# A nanobody against a Pseudomonadota response regulator

The target, a response regulator from Pseudomonadota: MRRVLVVDDDLVNRKLARAILERSGWTVEECEDGASALASFDRAPVDTVLLDIGLPDMDGRDVCRELRKRRHDALRIVAYTASVQPEEMATLRDSGFDEVLQKPVSVAAVQAAIGPA

The starting nanobody, numbered sequentially along the chain: EVQLVESGGGLVQAGDSLRLSCTASGRTDNILAMAWFRQAPGKEREFVSVIIVELGFRDYADSVRGRFSISADSAKNTVYLQMNSLKPEDTAVYYCAVYVNEPPEDSGQPVRKQHWGQGTQVTVSS

Computed backbone of the complex, before any changes:
Amino acid sequence: MRRVLVVDDDLVNRKLARAILERSGWTVEECEDGASALASFDRAPVDTVLLDIGLPDMDGRDVCRELRKRRHDALRIVAYTASVQPEEMATLRDSGFDEVLQKPVSVAAVQAAIGPA
Amino acid sequence: EVQLVESGGGLVQAGDSLRLSCTASGRTDNILAMAWFRQAPGKEREFVSVIIVELGFRDYADSVRGRFSISADSAKNTVYLQMNSLKPEDTAVYYCAVYVNEPPEDSGQPVRKQHWGQGTQVTVSS
């Protein structure tokens, strides 16, 4: 079973993502901040990360860059953000994100961005 | 404005069961999720359980999985936490929370807000 790491400090956002991803066959791991996400990835690497930009301890862009240092290929990282301004799109792309999901998300949007397990 | 009234707490023996209730009143049509948290003396508030009715989704903290169950009665705007096989470690003030999308005052995206009850004490003696 493929594994996805959901990184978001907001309970509802994190649990909505879990609910949707489990229905799509994913095994879901959760973290509430950037430091724990990196530690979790080091302990048990995943195939896909759904990553909030606005984490309490780190900029999500920096977490993405750190994940890319750990694994450059065969890792899908999807940004999960409340809003995306045009200037933010460029910085997200440069940071190594594969896709952007804007909150609040739909079942269809998460499934399209993450794919089946 | 949503108001929350919790009930069902009390003093019980280890191994007993309790059922907590939380009834939401006022503006309830925008509720996304309802959850239970707890706070033991000297500890931080911790997640216990959540229900998202529209998705048929329930989740639990590992420490209570298999012993607690969350359910909802949407007609009554009420969420329940059935707590079985209670342990002294479950002693805490239990808080109900609701998560709502509220219309913004400007024309932006809905603002997500969380509202808390005042808590109900659960004490489990050995």
């Amino acid at each position: 079973m493929r594994r996805v790491l959901v990184v978001d400090d907001d309970l509802v956002n994190r649990k909505l993502a879990r609910a949707i991803l489990e229905r799509s066959g994913w095994t879901v791991e959760e973290c509430e901040d950037g430091a724990s996400a990196l530690a979790s990835f080091d302990r048990a690497p995943v195939d896909t990360v759904l990553l909030d930009i606005g984490l309490p301890d780190m900029d999500g862009r920096d977490v993405c860059r750190e994940l890319r240092k750990r694994r450059h290929d065969a890792l899908r990282i999807v940004a999960y953000t409340a809003s995306v301004q045009p200037e933010e799109m460029a910085t997200l792309r440069d940071s190594g994100f594969d896709e952007v999901l804007q909150k609040p998300v739909s079942v269809a949007a998460v499934q399209a961005a993450i794919g089946p397990a | 404005e949503v108001q929350l009234v919790e009930s069902g707490g009390g003093l019980v023996q280890a191994g007993d069961s309790l059922r907590l209730s939380c009834t939401a009143s006022g503006r309830t049509d925008n509720i996304l999720a309802m959850a239970w948290f707890r706070q033991a003396p000297g500890k931080e508030r911790e997640f216990v359980s959540v229900i998202i009715v529209e998705l048929g989704f329930r989740d639990y903290a590992d420490s209570v999985r298999g012993r607690f169950s969350i359910s909802a009665d949407s007609a009554k705007n009420t969420v329940y936490l059935q707590m079985n096989s209670l342990k002294p470690e479950d002693t805490a003030v239990y808080y109900c929370a609701v998560y709502v999308n509220e219309p913004p005052e400007d024309s932006g995206q809905p603002v997500r807000k969380q509202h808390w009850g005042q808590g109900t004490q659960v004490t489990v003696s050995s």

All structures and binding outcomes here are computed, and none has been measured.

## The target's first helix and the loop before it

Against the target, the A35V/Y99R form is predicted to perform better than the starting design, and it becomes the baseline. In the binder's CDR3, Tyr99 rests against the target's Leu11 and Val12. Arg99 keeps the Val12 contact and adds a salt bridge to Asp10. In CDR1, position 35 merely trades a light touch on Leu11 for one on Val12. The new charge pair is the likelier source of the gain, though neither mutation is tested alone.

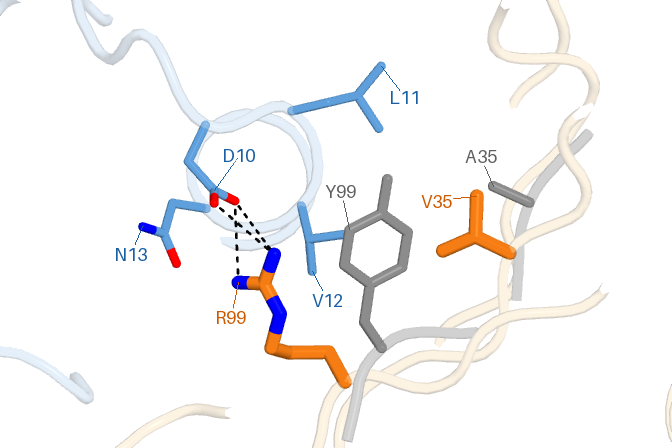
Y99R and A35V near the target's Asp10, Leu11, Val12 and Asn13, with old side chains gray, new ones orange and target residues blue. The close-ups each come from a single predicted structure, whose polar contacts are dashed; only those that persist from model to model count as bonds in the text.

Of the baseline and the L32I/L55F variant, neither is the better predicted binder, so the baseline stays. In CDR2, Leu55 lies against the target's Ala19 and Arg23, while the larger Phe55 meets Leu16, Ile20, Arg23 and Val107. In CDR1, position 32 moves its faint contact from Leu16 to Val12. Reaching more hydrophobic surface brings no net gain here.

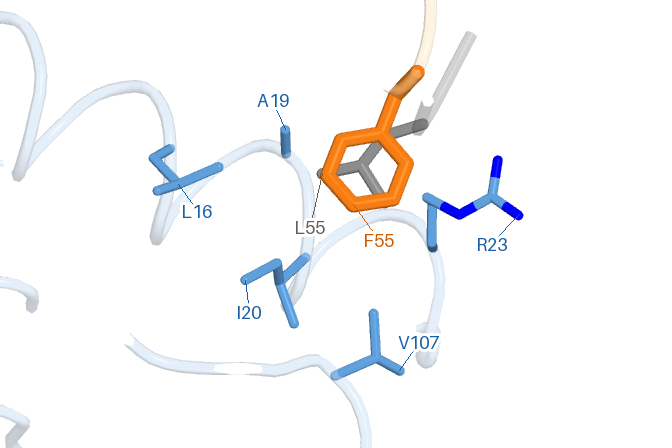
L55F with the target's Leu16, Ala19, Ile20, Arg23 and Val107.

Under F57Q/N101A, the modelled interface becomes weaker, and the variant is dropped. The ring of CDR2's Phe57 covers the target's Lys15, Arg18 and Ala19. Gln57 retains only Ala19 and adds a hydrogen bond to Glu22. In CDR3, Ala101 loses most of Asn101's contact with the target's Pro104, and the binder shifts. The added hydrogen bond apparently cannot repay the lost packing.

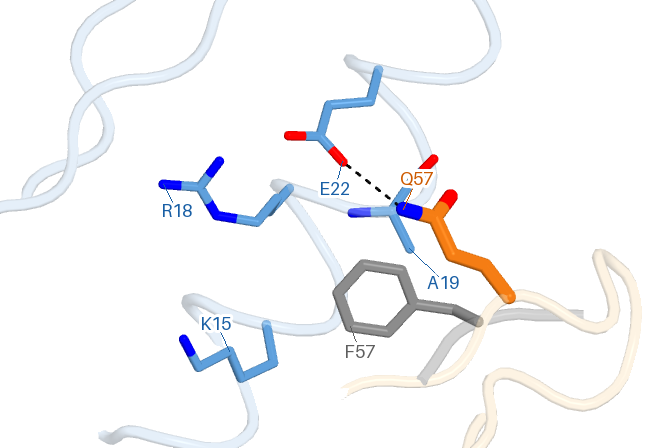
F57Q with the target's Lys15, Arg18, Ala19 and Glu22.

E54D/D59A/R99L appears highly detrimental to predicted binding and is discarded. No reliable complex emerges, so only the old contacts can guide us. In CDR2, Glu54 has no steady partner, but Asp59 forms a salt bridge with the target's Lys15, just as Arg99 does with Asp10. Alanine and leucine cannot supply these charges, and losing both pairs plausibly explains the result.

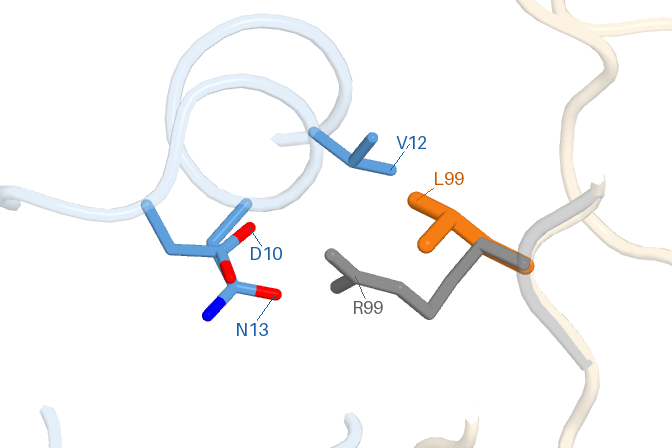
R99L laid onto the earlier design's pose, near the target's Asp10, Val12 and Asn13.

## CDR3 and the target's Gln102 to Pro104

The P103R/R112L variant is predicted to outperform the baseline and replaces it. The binder's position 103 has no steady target contact before or after. Its Arg112 hydrogen-bonds to the target's Asn13 and touches Pro104, whereas Leu112 gives up that bond and sits against Lys103 and Pro104. The binder's Leu32 also reaches Pro104. A proline ring and the carbon stem of a lysine offer nonpolar surface, which may suit leucine, although P103R could contribute indirectly.

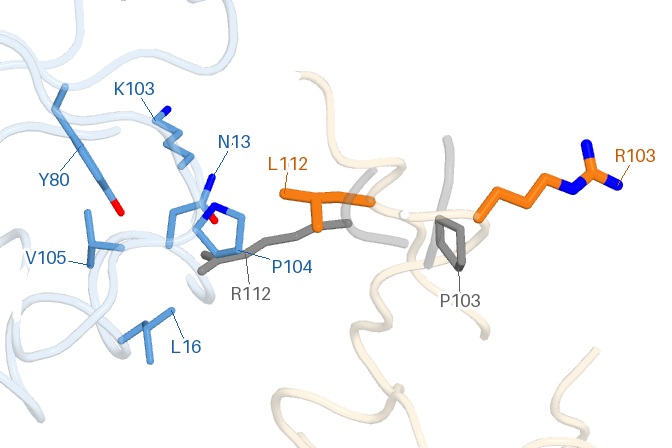
R112L and P103R, with target residues including Asn13, Lys103 and Pro104.

For the binder carrying L32Y/P110L, the computed association is disfavored relative to the baseline, which is kept. Tyr32 meets the target's Leu16 in place of Pro104. In CDR3, Pro110 touches both Gln102 and Pro104 of the target, but Leu110 holds only Pro104. Both mutations thin the contact with this stretch, and either could be responsible.

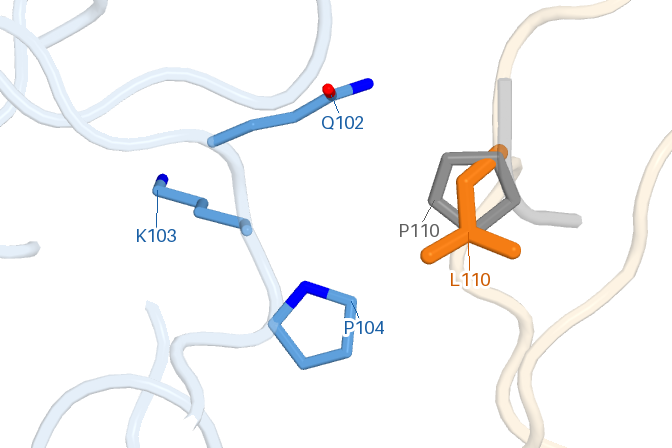
P110L with the target's Gln102, Lys103 and Pro104.

The P110G/L112I form is also expected to perform worse than the baseline and is set aside. Ile112 keeps the same target partners as leucine, Lys103 and Pro104, while Gly110 only grazes Gln102 and Lys103. That makes position 110 the stronger suspect, since glycine removes both proline's contact surface and its restraint on the loop.

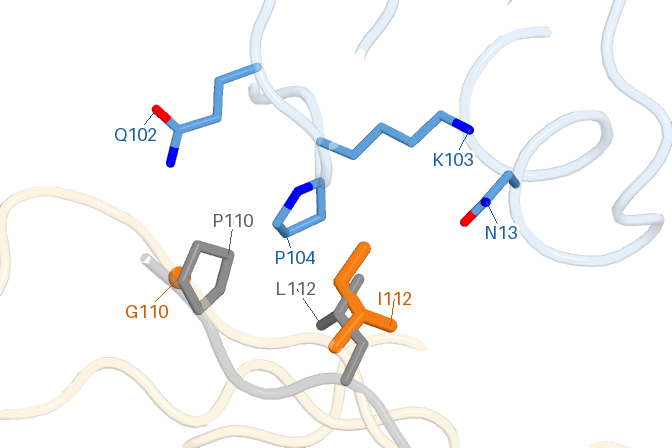
L112I and P110G with the target's Asn13, Gln102, Lys103 and Pro104.

## CDR2 along the helix face

Between the baseline and the I52E/F57E/Q114I variant, the better predicted binder is the baseline by a wide margin, and it stays. The variant cannot be placed on the target with confidence. In the baseline, CDR2's Ile52 covers the target's Leu16, Phe57 covers Arg18 and Ala19, and CDR3's Gln114 just brushes Val12. Burying carboxylates against leucine and alanine is probably costly, even with basic target residues nearby.

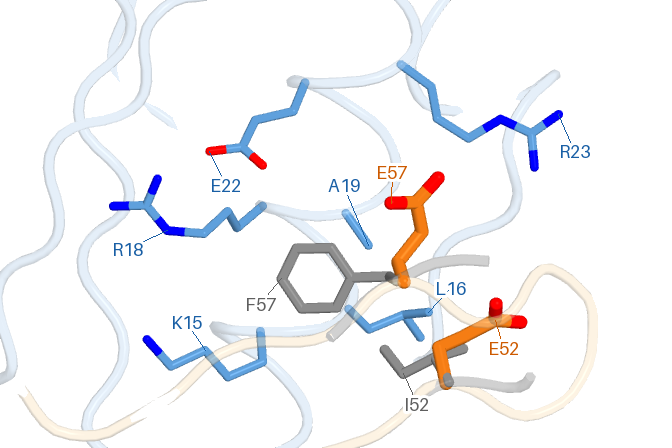
F57E and I52E laid onto the earlier design's pose, along the target's Lys15, Leu16, Arg18, Ala19, Glu22 and Arg23.

With L55G/G108A, the predicted interface weakens, so the baseline stands. Leu55 now lies across the target's Ala19, Ile20 and Arg23, and its backbone hydrogen-bonds to Arg23. Gly55 keeps no steady contact. In CDR3, Ala108 loses only a marginal touch on the target's Gln102, so the uncovered patch of helix is the likelier cause.

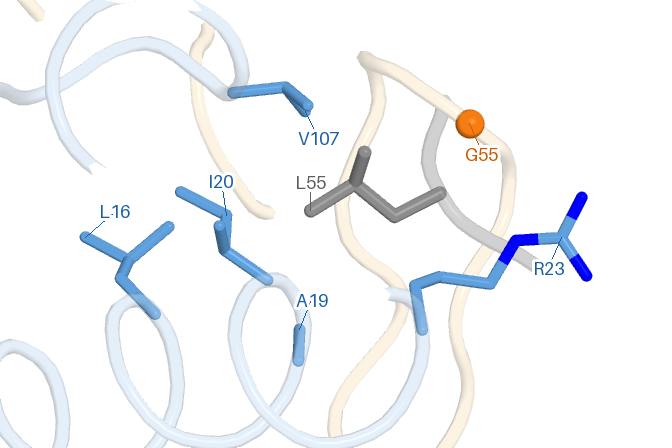
L55G with the target's Leu16, Ala19, Ile20, Arg23 and Val107.

V50I/I52E/F57A, all in CDR2, appears detrimental to modelled binding and is not kept. Ile50 adds the target's Leu16 to its Lys15 contact, and Glu52 sits against Leu16 as isoleucine did. Ala57 touches Ala19 and Arg23 but leaves Arg18. Glu52 can therefore be accommodated, but a charge against leucine and the missing aromatic ring are both plausible costs.

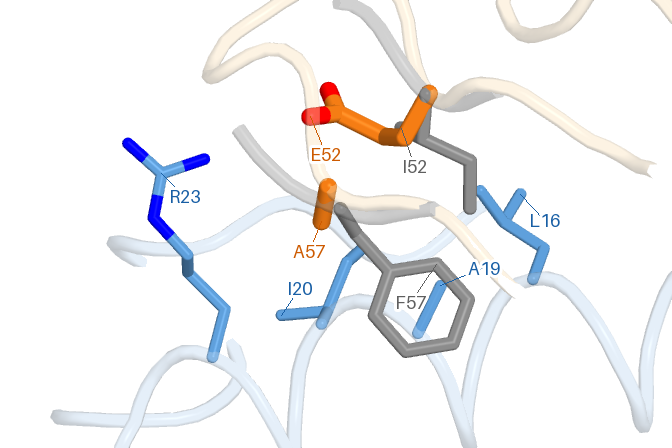
F57A and I52E with the old binder laid onto the new pose, near the target's Leu16, Ala19, Ile20 and Arg23.

The L55F/P110N variant is predicted to perform on par with the baseline, which remains. Phe55 adds the target's Val107 to leucine's partners but loses the backbone hydrogen bond to Arg23. Asn110 keeps the target's Gln102 and Pro104, adds Lys103 and hydrogen-bonds to its backbone. Both substitutions seem tolerable, though opposing effects could cancel. Asparagine's showing suggests that position 110 depends more on preserving these contacts than on proline's rigidity.

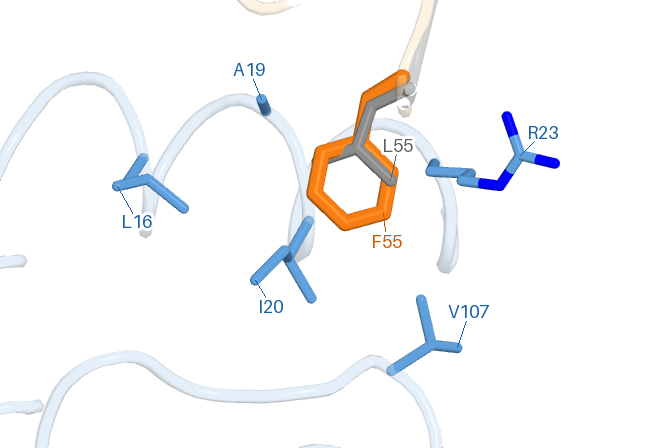
L55F beside the target's Leu16, Ala19, Ile20, Arg23 and Val107.

For the binder carrying I52V/F57W/N101V, the computed association is favored over the baseline, and all three mutations carry forward. Where Phe57 covers the target's Arg18 and Ala19, Trp57 spans Lys15, Arg18, Ala19 and Glu22, and hydrogen-bonds to Glu22. Its indole offers both a broad ring and an NH donor, combining what phenylalanine and glutamine each provided. Val52 adds Ala19 to its Leu16 contact, and Val101 reaches the target's Pro104, where Asn101 no longer had a steady hold. The credit cannot be divided among them.

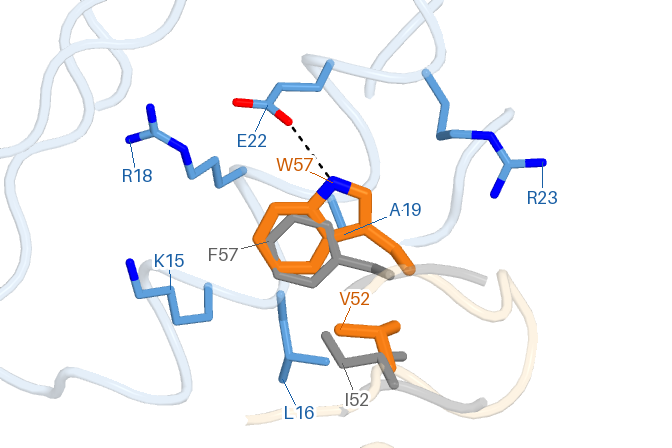
F57W and I52V with the target's Lys15, Leu16, Arg18, Ala19, Glu22 and Arg23.

## The target's Asp10 and the surrounding patches

The V35T/R99H/P110L form is predicted to perform far worse than the baseline and is dropped. Arg99 pairs with the target's Asp10, hydrogen-bonds to Asn13 and touches Val12. Shorter and mostly uncharged, His99 keeps only Val12. Thr35 loosens its contact with Val12, and Leu110 again loses Gln102. The binder shifts, taking its Leu32 and Leu112 off the target's Pro104, so the damage probably spans both patches.

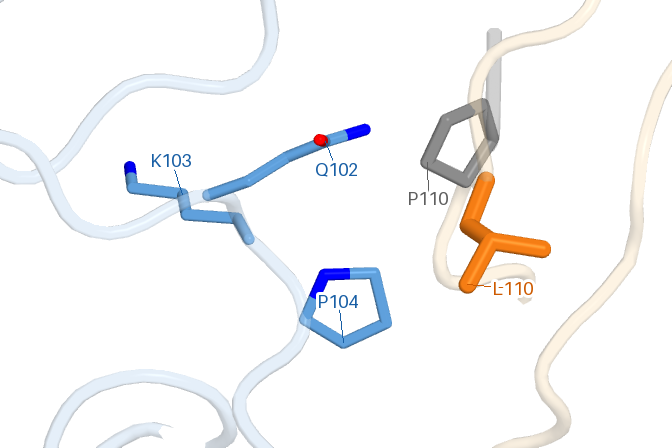
P110L beside the target's Gln102, Lys103 and Pro104.

Comparing the baseline with W57G/R99S, the much better predicted binder is the baseline, which is retained. Gly57 reduces tryptophan's broad contact to a trace on the target's Ala19. Ser99 loses Asp10 and Asn13 and scarcely reaches Val12. The binder's Asp59 gains a salt bridge to Arg18, but this apparently cannot make up for removing two large side chains.

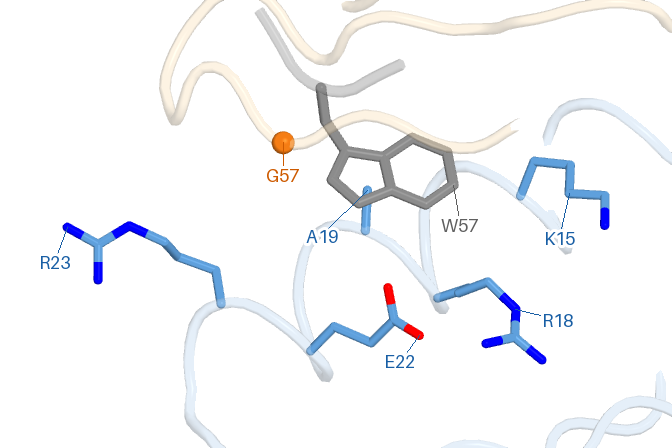
W57G with the target's Lys15, Arg18, Ala19, Glu22 and Arg23.

Under V50K/L55I/R99Q, the modelled interface becomes far weaker, with no dependable binding position, and the baseline holds. Val50 lies against the target's Lys15, so a lysine there would bring like charges together. Gln99 cannot replace arginine's salt bridge to Asp10, and the branched Ile55 may fit differently from leucine over Ala19, Ile20 and Arg23. Without new contacts to inspect, these explanations remain tentative.

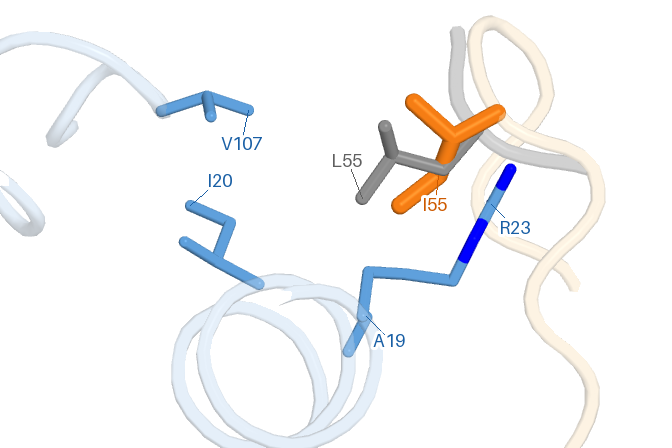
L55I laid onto the earlier design's pose, near the target's Ala19, Ile20, Arg23 and Val107.

## What the target asks of a binder

The best design carries A35V/I52V/F57W/Y99R/N101V/P103R/R112L. It is predicted to bind far better than the starting nanobody, with a confidently modelled interface.

Its sequence: EVQLVESGGGLVQAGDSLRLSCTASGRTDNILAMVWFRQAPGKEREFVSVIVVELGWRDYADSVRGRFSISADSAKNTVYLQMNSLKPEDTAVYYCAVRVVERPEDSGQPVLKQHWGQGTQVTVSS

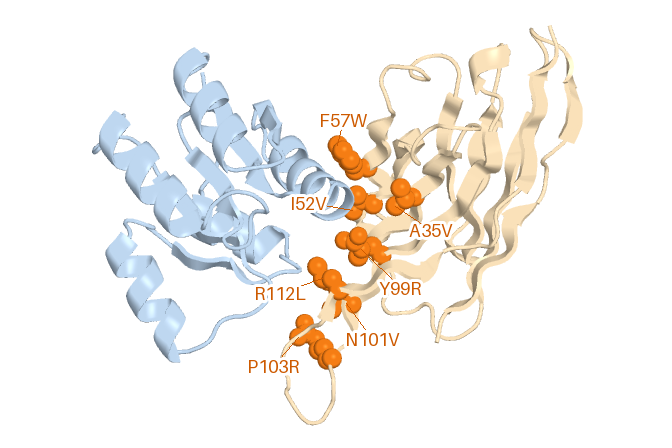
The whole final complex, with the target pale blue, the binder pale orange and side chains that differ from the start as orange spheres.

The predictions favor arginine at binder position 99, where it can reach the target's Asp10, Val12 and Asn13. Every variant that replaces it fares far worse, though each carries other mutations too. The binder's Asp59 supplies a second charge pair, with the target's Lys15.

Along the helix, they favor nonpolar cover. A large aromatic at binder position 57, best tryptophan among those tried, spans the target's Lys15 to Glu22. Leucine or phenylalanine at 55 covers Ile20 and Arg23, and valines at 35, 50 and 52 meet Val12, Lys15 and Leu16, respectively. The framework's Phe47 rests on Leu11 and Lys15.

Around the target's Pro104, they favor the binder's Leu32, Val101 and Leu112, with proline or perhaps asparagine at 110 to keep contact with Gln102 as well.

The changes to avoid, judging from combined mutations, are losing the charge at 99, introducing charges at 50, 52 or 57, shrinking 55 or 57, and placing glycine or leucine at 110.